Side-chain swaps in a nanobody against a Sporosarcina DUF1033 family protein

Target, a DUF1033 family protein from an unclassified Sporosarcina: MYEVVYMKADFEPWWMFEEWREYSVTSKTFTDSQSMQEHLQQLIEEMLPQFDYYEHRKGCFHAFWSDSEKHYCEGCEGDSQIYHGIIVLFNDRPNLS

Starting nanobody (VHH): QVQLVESGGGLVQAGGSLRLSCVVSGSDFELYNLGWYRQAPGKQRELVAAINDDGDIHYVDSVKGRFTISKDNAKKTVYLQMNSLKPEDTADYFCNLNDWENSGENVWGQGTQVTVSS

Structure prediction before any mutation:
């Protein structure tokens, strides 16, 4: 069972913090790799022109961000960077390449 | 077995400082994600700070500018320097070691209590 998760958080998706699913915005599951890869590729193509930066790690973590999108952090030394992340899972674990 | 032992907790007045230590023992240390979590009574355990083997660091908003995470690879120890402590920081603080990339290993310490009085 493959899953493609789109998330929005103040950390990159490759951290995989214990509560990371709380930042999930959308999720879609697939029984086969080809259908998953087609969805993933479409999502990446839609997101690339929307953001200034893109980084991909380990075949399964994708991060998109722009310097202009930050979260105001009362009491912090500056704003928090917002990341739009994609995580690809296989059987509830990162689909590492 | 990998084991994590926290120390340095205690009672401190608001505005004070504490330094937590977490000594890691067992097999391979250097490639793990390391972090500090905390749990106040009646609340879910929450992330405080994390550091990885590349030296990337992340803090939650509520501690930014007040807490500093660091590690000493030679001593296999991760630290949390807590300054300008507030009563809201009162919690049991847990060290975490995580290896998402290889073993899937996720190890917790037993915790050290921090109590901040007003």
């Amino acid at each position: 069972m493959y899953e493609v998760v789109y998330m929005k958080a103040d950390f990159e998706p490759w951290w995989m913090f214990e509560e990371w699913r709380e930042y999930s915005v959308t999720s879609k599951t697939f029984t086969d790799s080809q259908s998953m890869q087609e969805h993933l590729q479409q999502l990446i193509e839609e997101m690339l022109p929307q953001f200034d930066y893109y980084e991909h790690r380990k075949g399964c973590f994708h991060a998109f961000w722009s310097d202009s999108e930050k979260h105001y952090c009362e009491g912090c030394e500056g704003d928090s960077q917002i990341y739009h992340g994609i995580i690809v899972l296989f059987n509830d674990r990162p689909n590492l390449s | 077995q990998v084991q994590l032992v926290e120390s340095g907790g205690g009672l401190v007045q608001a505005g004070g400082s504490l330094r937590l230590s977490c000594v890691v023992s067992g097999s391979d240390f250097e490639l793990y994600n390391l972090g500090w979590y905390r749990q106040a009574p009646g609340k879910q355990r929450e992330l405080v700070a994390a550091i990885n083997d590349d030296g990337d660091i992340h803090y939650v908003d509520s501690v930014k500018g007040r807490f500093t995470i660091s590690k000493d690879n030679a001593k296999k120890t991760v630290y949390l320097q807590m300054n300008s402590l507030k009563p809201e920081d009162t919690a049991d603080y847990f060290c975490n070691l995580n290896d998402w990339e290889n073993s899937g290993e996720n190890v917790w310490g037993q915790g050290t209590q921090v109590t901040v009085s007003s």

The site combines the target's helical W14, W15 and W20, strand residues R57 and F61, and loops carrying D10 to E12, M16 to E18, K58 and D92 to L96. At the start, the binder's CDR2 and framework L47 cover target W15 and F17, while CDR3 reaches target M16 and K58. All structures here are modeled, and every verdict on binding is a prediction drawn from them, not a measurement.

Numbering runs sequentially along each chain, not by an antibody scheme. Swaps are always in the binder, and each variant is built on and compared with the baseline, the best design so far.

1. N52Y with H58L, both in CDR2, underperforms badly in silico. In the baseline, binder N52 rests against target W15, and H58 lies across target D10, F11, W15 and F17. The variant has no reliable docked arrangement. Crowding by tyrosine or poorer coverage by leucine could each be responsible.

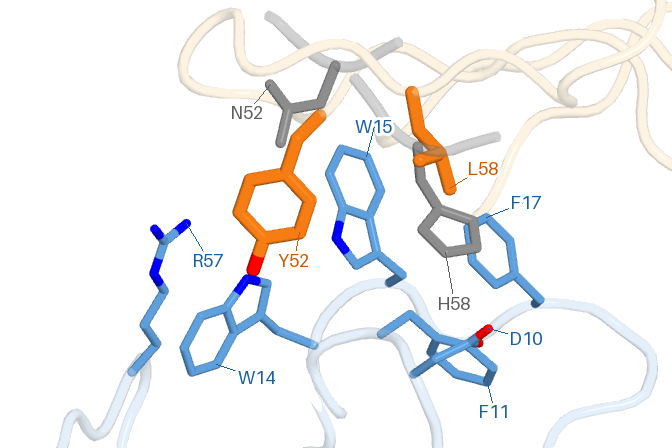
H58L and N52Y near target F11, W15 and F17, with old side chains in gray, new ones in orange and target residues in blue. In every panel, a dashed line is a polar contact in that particular model; the text goes by what most predictions agree on, which may be fewer bonds.

2. H58K alone is computed to be favorable and becomes the baseline. The lysine keeps contact with target F11, W15 and F17 and adds a hydrogen bond to the D10 backbone. Its shape likely suits the spot, with a hydrocarbon stem for the rings and an amine for the backbone. Elsewhere, binder D53 and D54 gain salt bridges to target K58, N33 bonds to the target W15 backbone, and binder D61 moves away from the like-charged target D10.

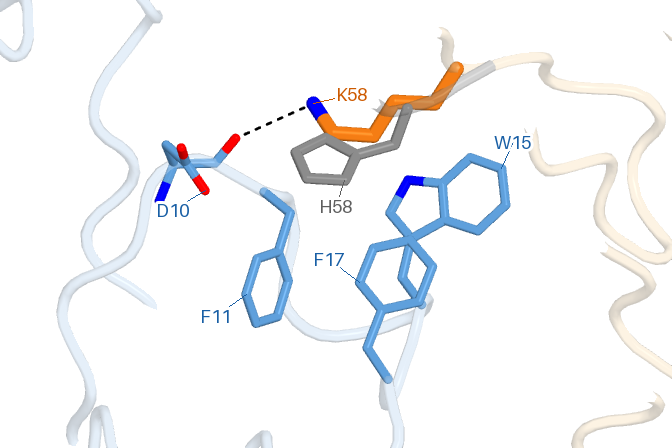
H58K beside target D10, F11, W15 and F17.

3. K58V is expected to hurt greatly. The model no longer places the binder with any certainty. Valine is presumably too short to cover target F11, W15 and F17, and it has no group to bond with D10. Hydrophobicity alone seems insufficient here.

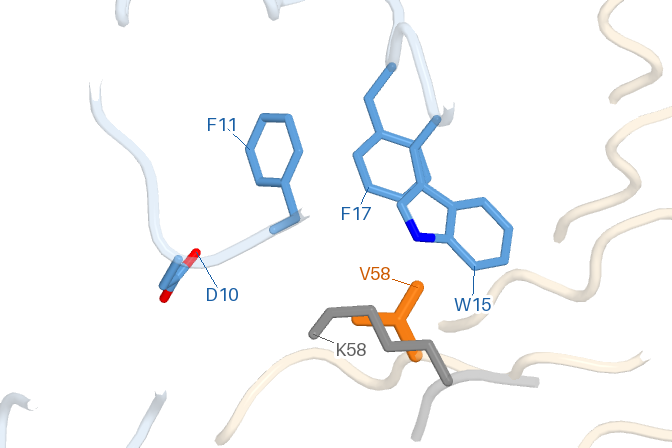
K58V with target D10, F11, W15 and F17.

4. The CDR3 swaps N98I, S103G and G104N together rank worse. Binder I98 still touches target M16 but cannot make asparagine's hydrogen bond to its backbone, and G103 gives up serine's bond to the target D92 backbone. N104 picks up target P94, while binder N102 loses its bond to R93. Lost polar anchoring is a plausible cause, though no single swap can be blamed.

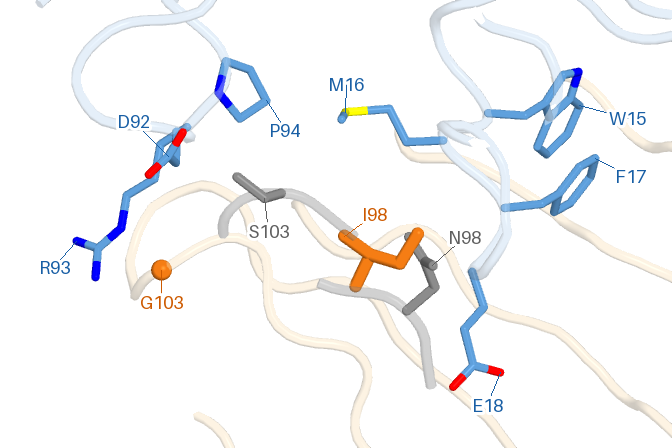
N98I and S103G around target M16, D92 and R93.

5. Combining K58F, G104D and N106M leaves predicted binding about level, so the baseline stays. Binder F58 covers the same aromatic patch as lysine, without the hydrogen bond to target D10. D104 gains a salt bridge to target R93, and M106 touches F17 as well as E18. A large ring appears tolerable at 58, although the other swaps may be offsetting a cost.

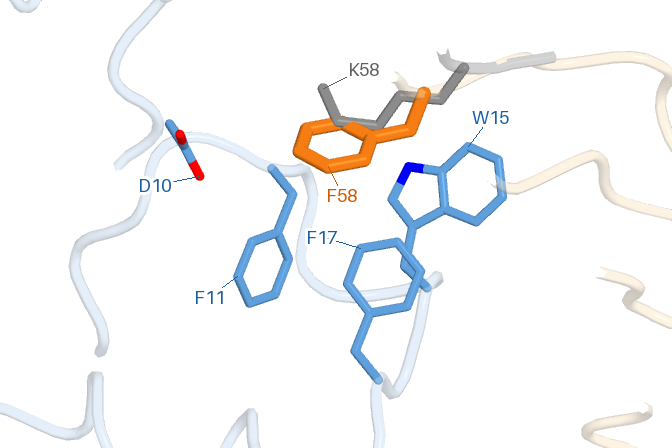
K58F against target D10, F11, W15 and F17.

6. With E101S and G104I, the nanobody is expected to be a weaker binder. Binder S101 only grazes target L96, which glutamate lay against, and I104 finds no lasting partner. Binder N33 and N98 also lose their bonds to the backbone of target W15 and M16. The loop may have shifted, at a cost that a new salt bridge from binder E105 to target R93 does not repay.

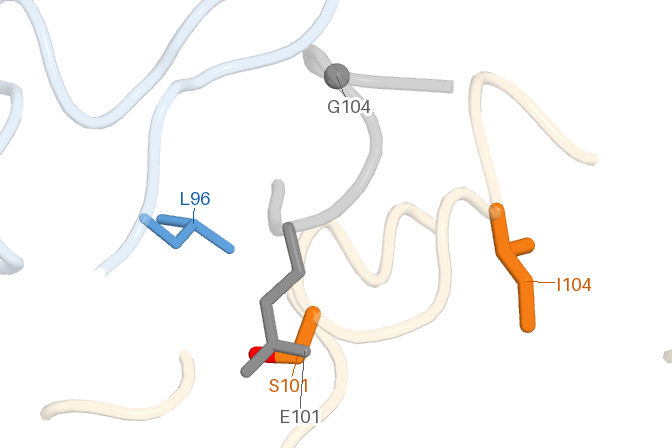
E101S and G104I with target L96, the old binder superimposed on the new pose.

7. N98G plus S103E ranks much worse. No dependable complex emerges. The pair removes the side chains that bond to the backbone of target M16 and D92. Glycine may also loosen CDR3, and glutamate may sit poorly near acidic target D92.

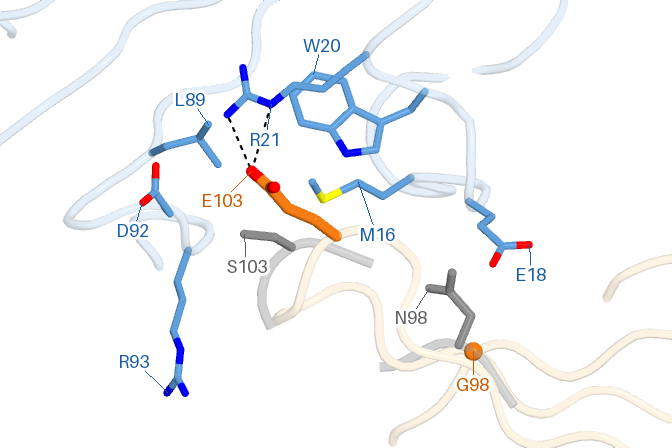
S103E and N98G near target M16, E18, D92 and R93.

8. N98F, E101Q and N102D are computed to be unfavorable together. Binder F98 lies against target M16 and P94 but loses the backbone hydrogen bond. Q101 and D102 hold no consistent contact, even though an aspartate might have paired with target R93. Binder S103 lets go of target D92, and R45 of target E18. Added nonpolar contact apparently fails to replace these polar links.

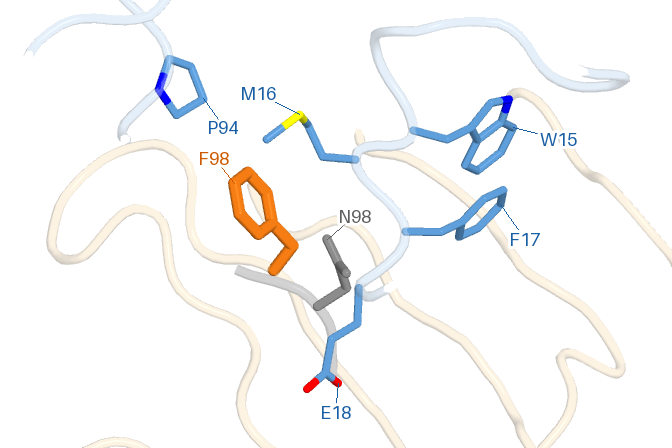
N98F beside target M16 and P94.

9. The set D56L, S103K and G104I underperforms by a wide margin in silico. Binder L56 still touches target W15 and R57 but loses aspartate's salt bridge to that arginine. K103 trades the bond to target D92 for a positive charge next to R93, and I104 has no stable partner. Both charge changes look ill suited to the target's arginines.

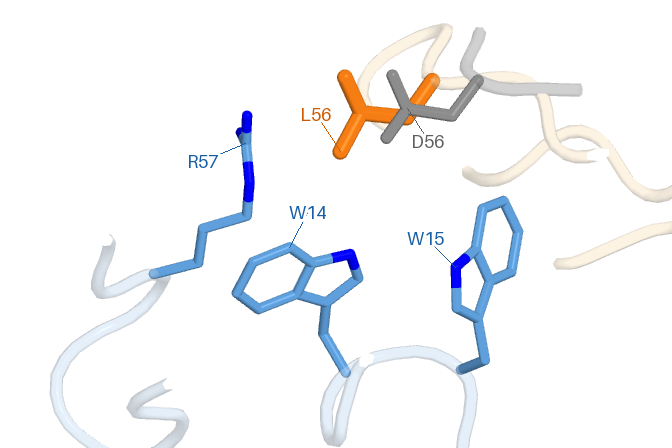
D56L next to target W14, W15 and R57.

10. D56S with S103N is expected to hurt substantially. The binder's position becomes uncertain. Serine cannot keep the salt bridge to target R57, and asparagine may not fit where serine reaches the target D92 backbone. Their separate effects are unknown.

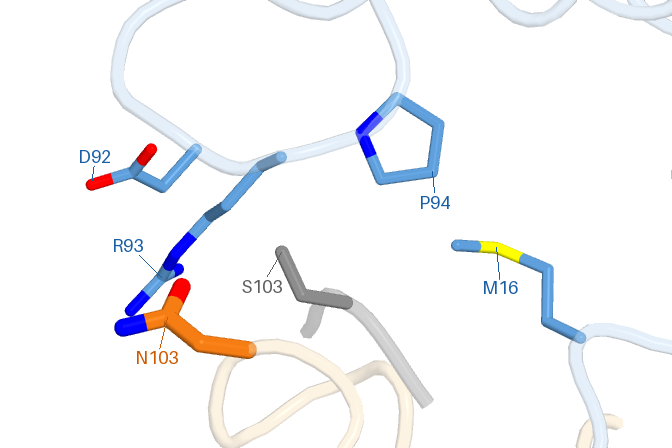
S103N near target D92, R93 and P94, with the variant superimposed on the earlier design's pose.

11. D54K on its own is computed to be strongly unfavorable. The baseline aspartate pairs with target R57 and K58, and with the charge reversed the model finds no trustworthy way to dock. Repulsion from that basic patch is the natural explanation.

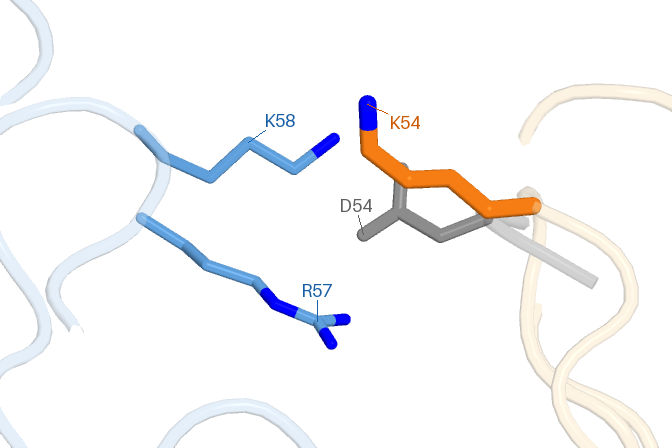
D54K by target R57 and K58, with the variant superimposed on the earlier design's pose.

12. K58V, W100V and N102W together rank far worse. Again the complex is poorly defined. Binder W100 normally spans target M16, K58, F61, P94 and L96, too broad a surface for valine, and N102 bonds to target R93. K58V does comparable damage alone, however, so this says little about the other swaps.

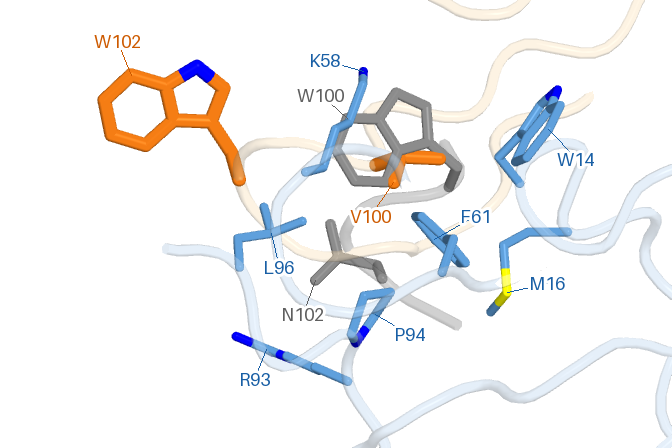
W100V and N102W among target M16, K58, F61, R93, P94 and L96.

13. S103D alone underperforms in silico. The aspartate gains a salt bridge to target R21 but drops serine's hydrogen bond to the D92 backbone. A carboxylate cannot donate to a backbone carbonyl, and it may draw the loop away from its seat. A new salt bridge does not guarantee a gain.

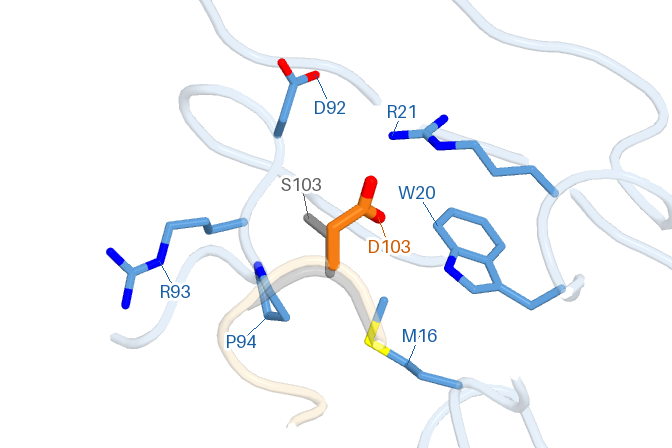
S103D with target W20, R21, D92 and R93.

14. N33K in CDR1 plus S103R is expected to give a much weaker binder. Binder K33 loses the bond to the target W15 backbone and sits near the like-charged target K58. R103 merely brushes target R93 instead of bonding to D92. Binder D54 and W100 both lose target K58, and W100 also leaves F61, suggesting that the added positive charge unsettles this region.

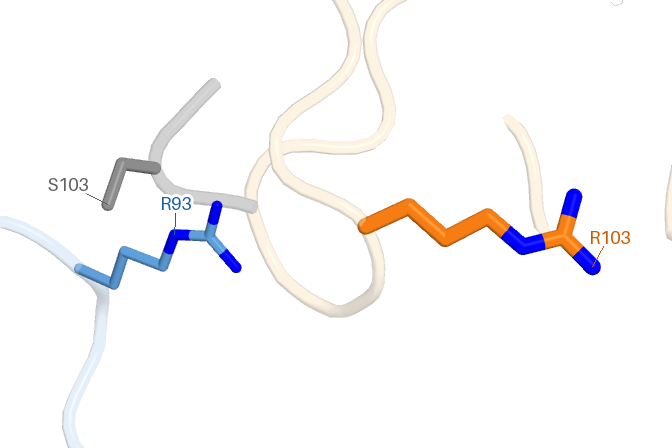
S103R near target R93, the old binder superimposed on the new pose.

15. D54E, I57L and E101R together outperform the baseline by a wide margin in silico, and all are carried forward. Binder E54 keeps the salt bridge to target R57 and now also lies along that side chain, though it no longer pairs with target K58. L57, like isoleucine, only skims target W15, and R101 leaves target L96 to brush R93 and P94. Binder K58 trades its D10 bond for a salt bridge to target E12. Glutamate's extra reach may help, but no swap is isolated, and these modest contact changes do not fully explain the gain.

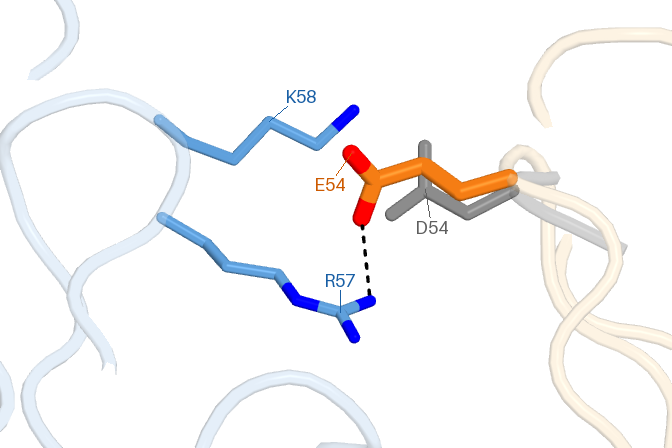
D54E beside target R57 and K58.

16. E54R, D56E and W100F are computed to be highly unfavorable as a group. Binder R54 finds a salt bridge to target E55 but puts its positive charge against R57, echoing D54K. E56 preserves aspartate's contacts. F100 keeps target M16, K58 and L96 but no longer reaches F61 or P94, and binder S103 loses its bonds to target W20 and D92. Repulsion and the smaller ring are the likeliest causes.

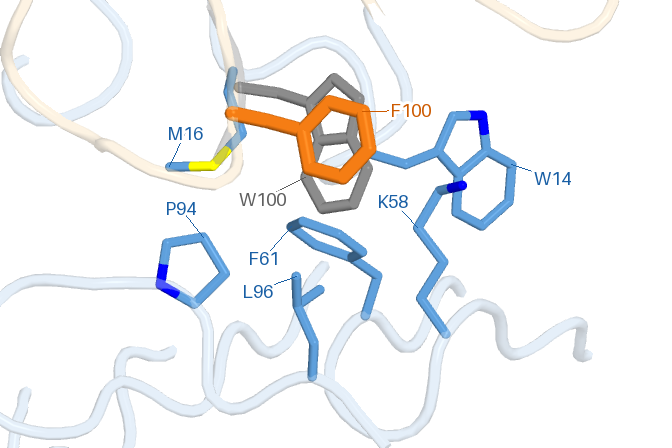
W100F among target M16, K58, F61, P94 and L96.

17. S103G with N106S is expected to help, and the pair joins the baseline. Binder G103 loses the bond to target D92 but keeps a backbone hydrogen bond to W20, which needs no side chain. S106 stays against target E18, binder W108 gains a hydrogen bond to E18, and binder K58 regains target D10. Smaller residues may let CDR3 settle more closely. S103G also appears in variant 4, which ranks worse, so its value may depend on the surrounding sequence.

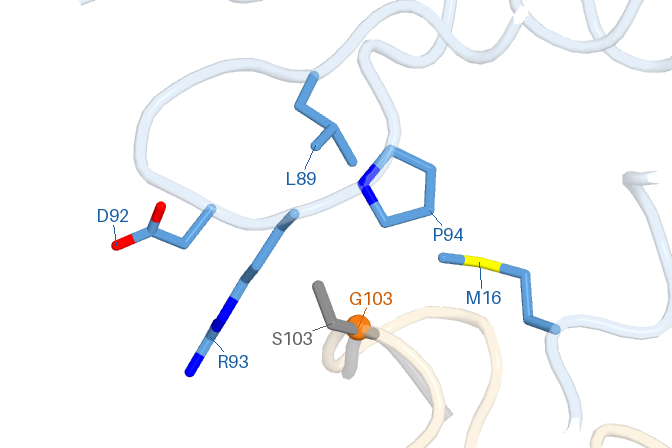
S103G near target M16, D92, R93 and P94.

18. I51M, L57F and N102R make no clear difference in silico and are not kept. Binder positions 51 and 57 hardly reach target W15 before or after. R102 exchanges a hydrogen bond to target R93 for packing against it, like charges and all. Binder D53 and K58 lose their salt bridges to target K58 and E12, so the contacts alone do not explain the tie.

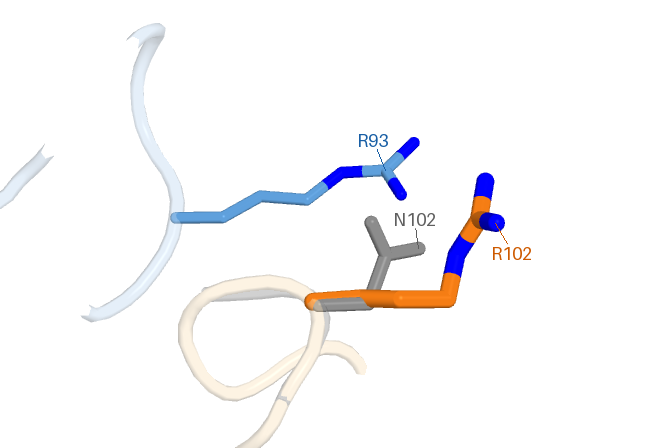
N102R beside target R93.

The best design overall is variant 17, carrying D54E, I57L, H58K, E101R, S103G and N106S. It has a confidently modeled interface and is predicted to bind far better than the start.

Final sequence: QVQLVESGGGLVQAGGSLRLSCVVSGSDFELYNLGWYRQAPGKQRELVAAINDEGDLKYVDSVKGRFTISKDNAKKTVYLQMNSLKPEDTADYFCNLNDWRNGGESVWGQGTQVTVSS

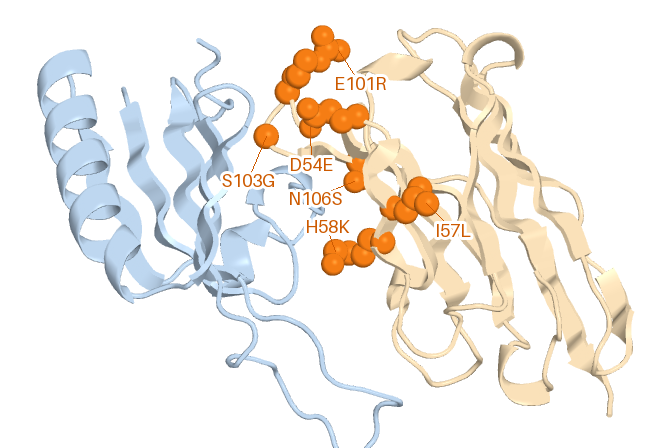
The final complex, with the target in pale blue, the binder in pale orange and side chains that differ from the start as orange spheres.

For this target, the predictions favor covering the aromatic patch of F11, W15 and F17 with binder L47, A50, N52 and a long side chain at 58. Lysine does best there, also reaching target D10 and E12, while phenylalanine appears tolerable and valine fares poorly. Opposite target R57 and K58, they favor acids at binder 53, 54 and 56. The evidence is clearest at 54, where the final glutamate pairs with both.

The favored designs also keep W100 across target M16, K58, F61, P94 and L96, with N33 and N98 bonding to the backbone of target W15 and M16. Small residues suit binder 103, serine or glycine, and the final S106 and W108 meet target E18. Most of this support comes from combined swaps, so it is less certain. The predictions argue against positive charge at binder 33 or 54, losing the acid at 56, shrinking W100, giving up the N98 hydrogen bond, and charged or bulky side chains at 103.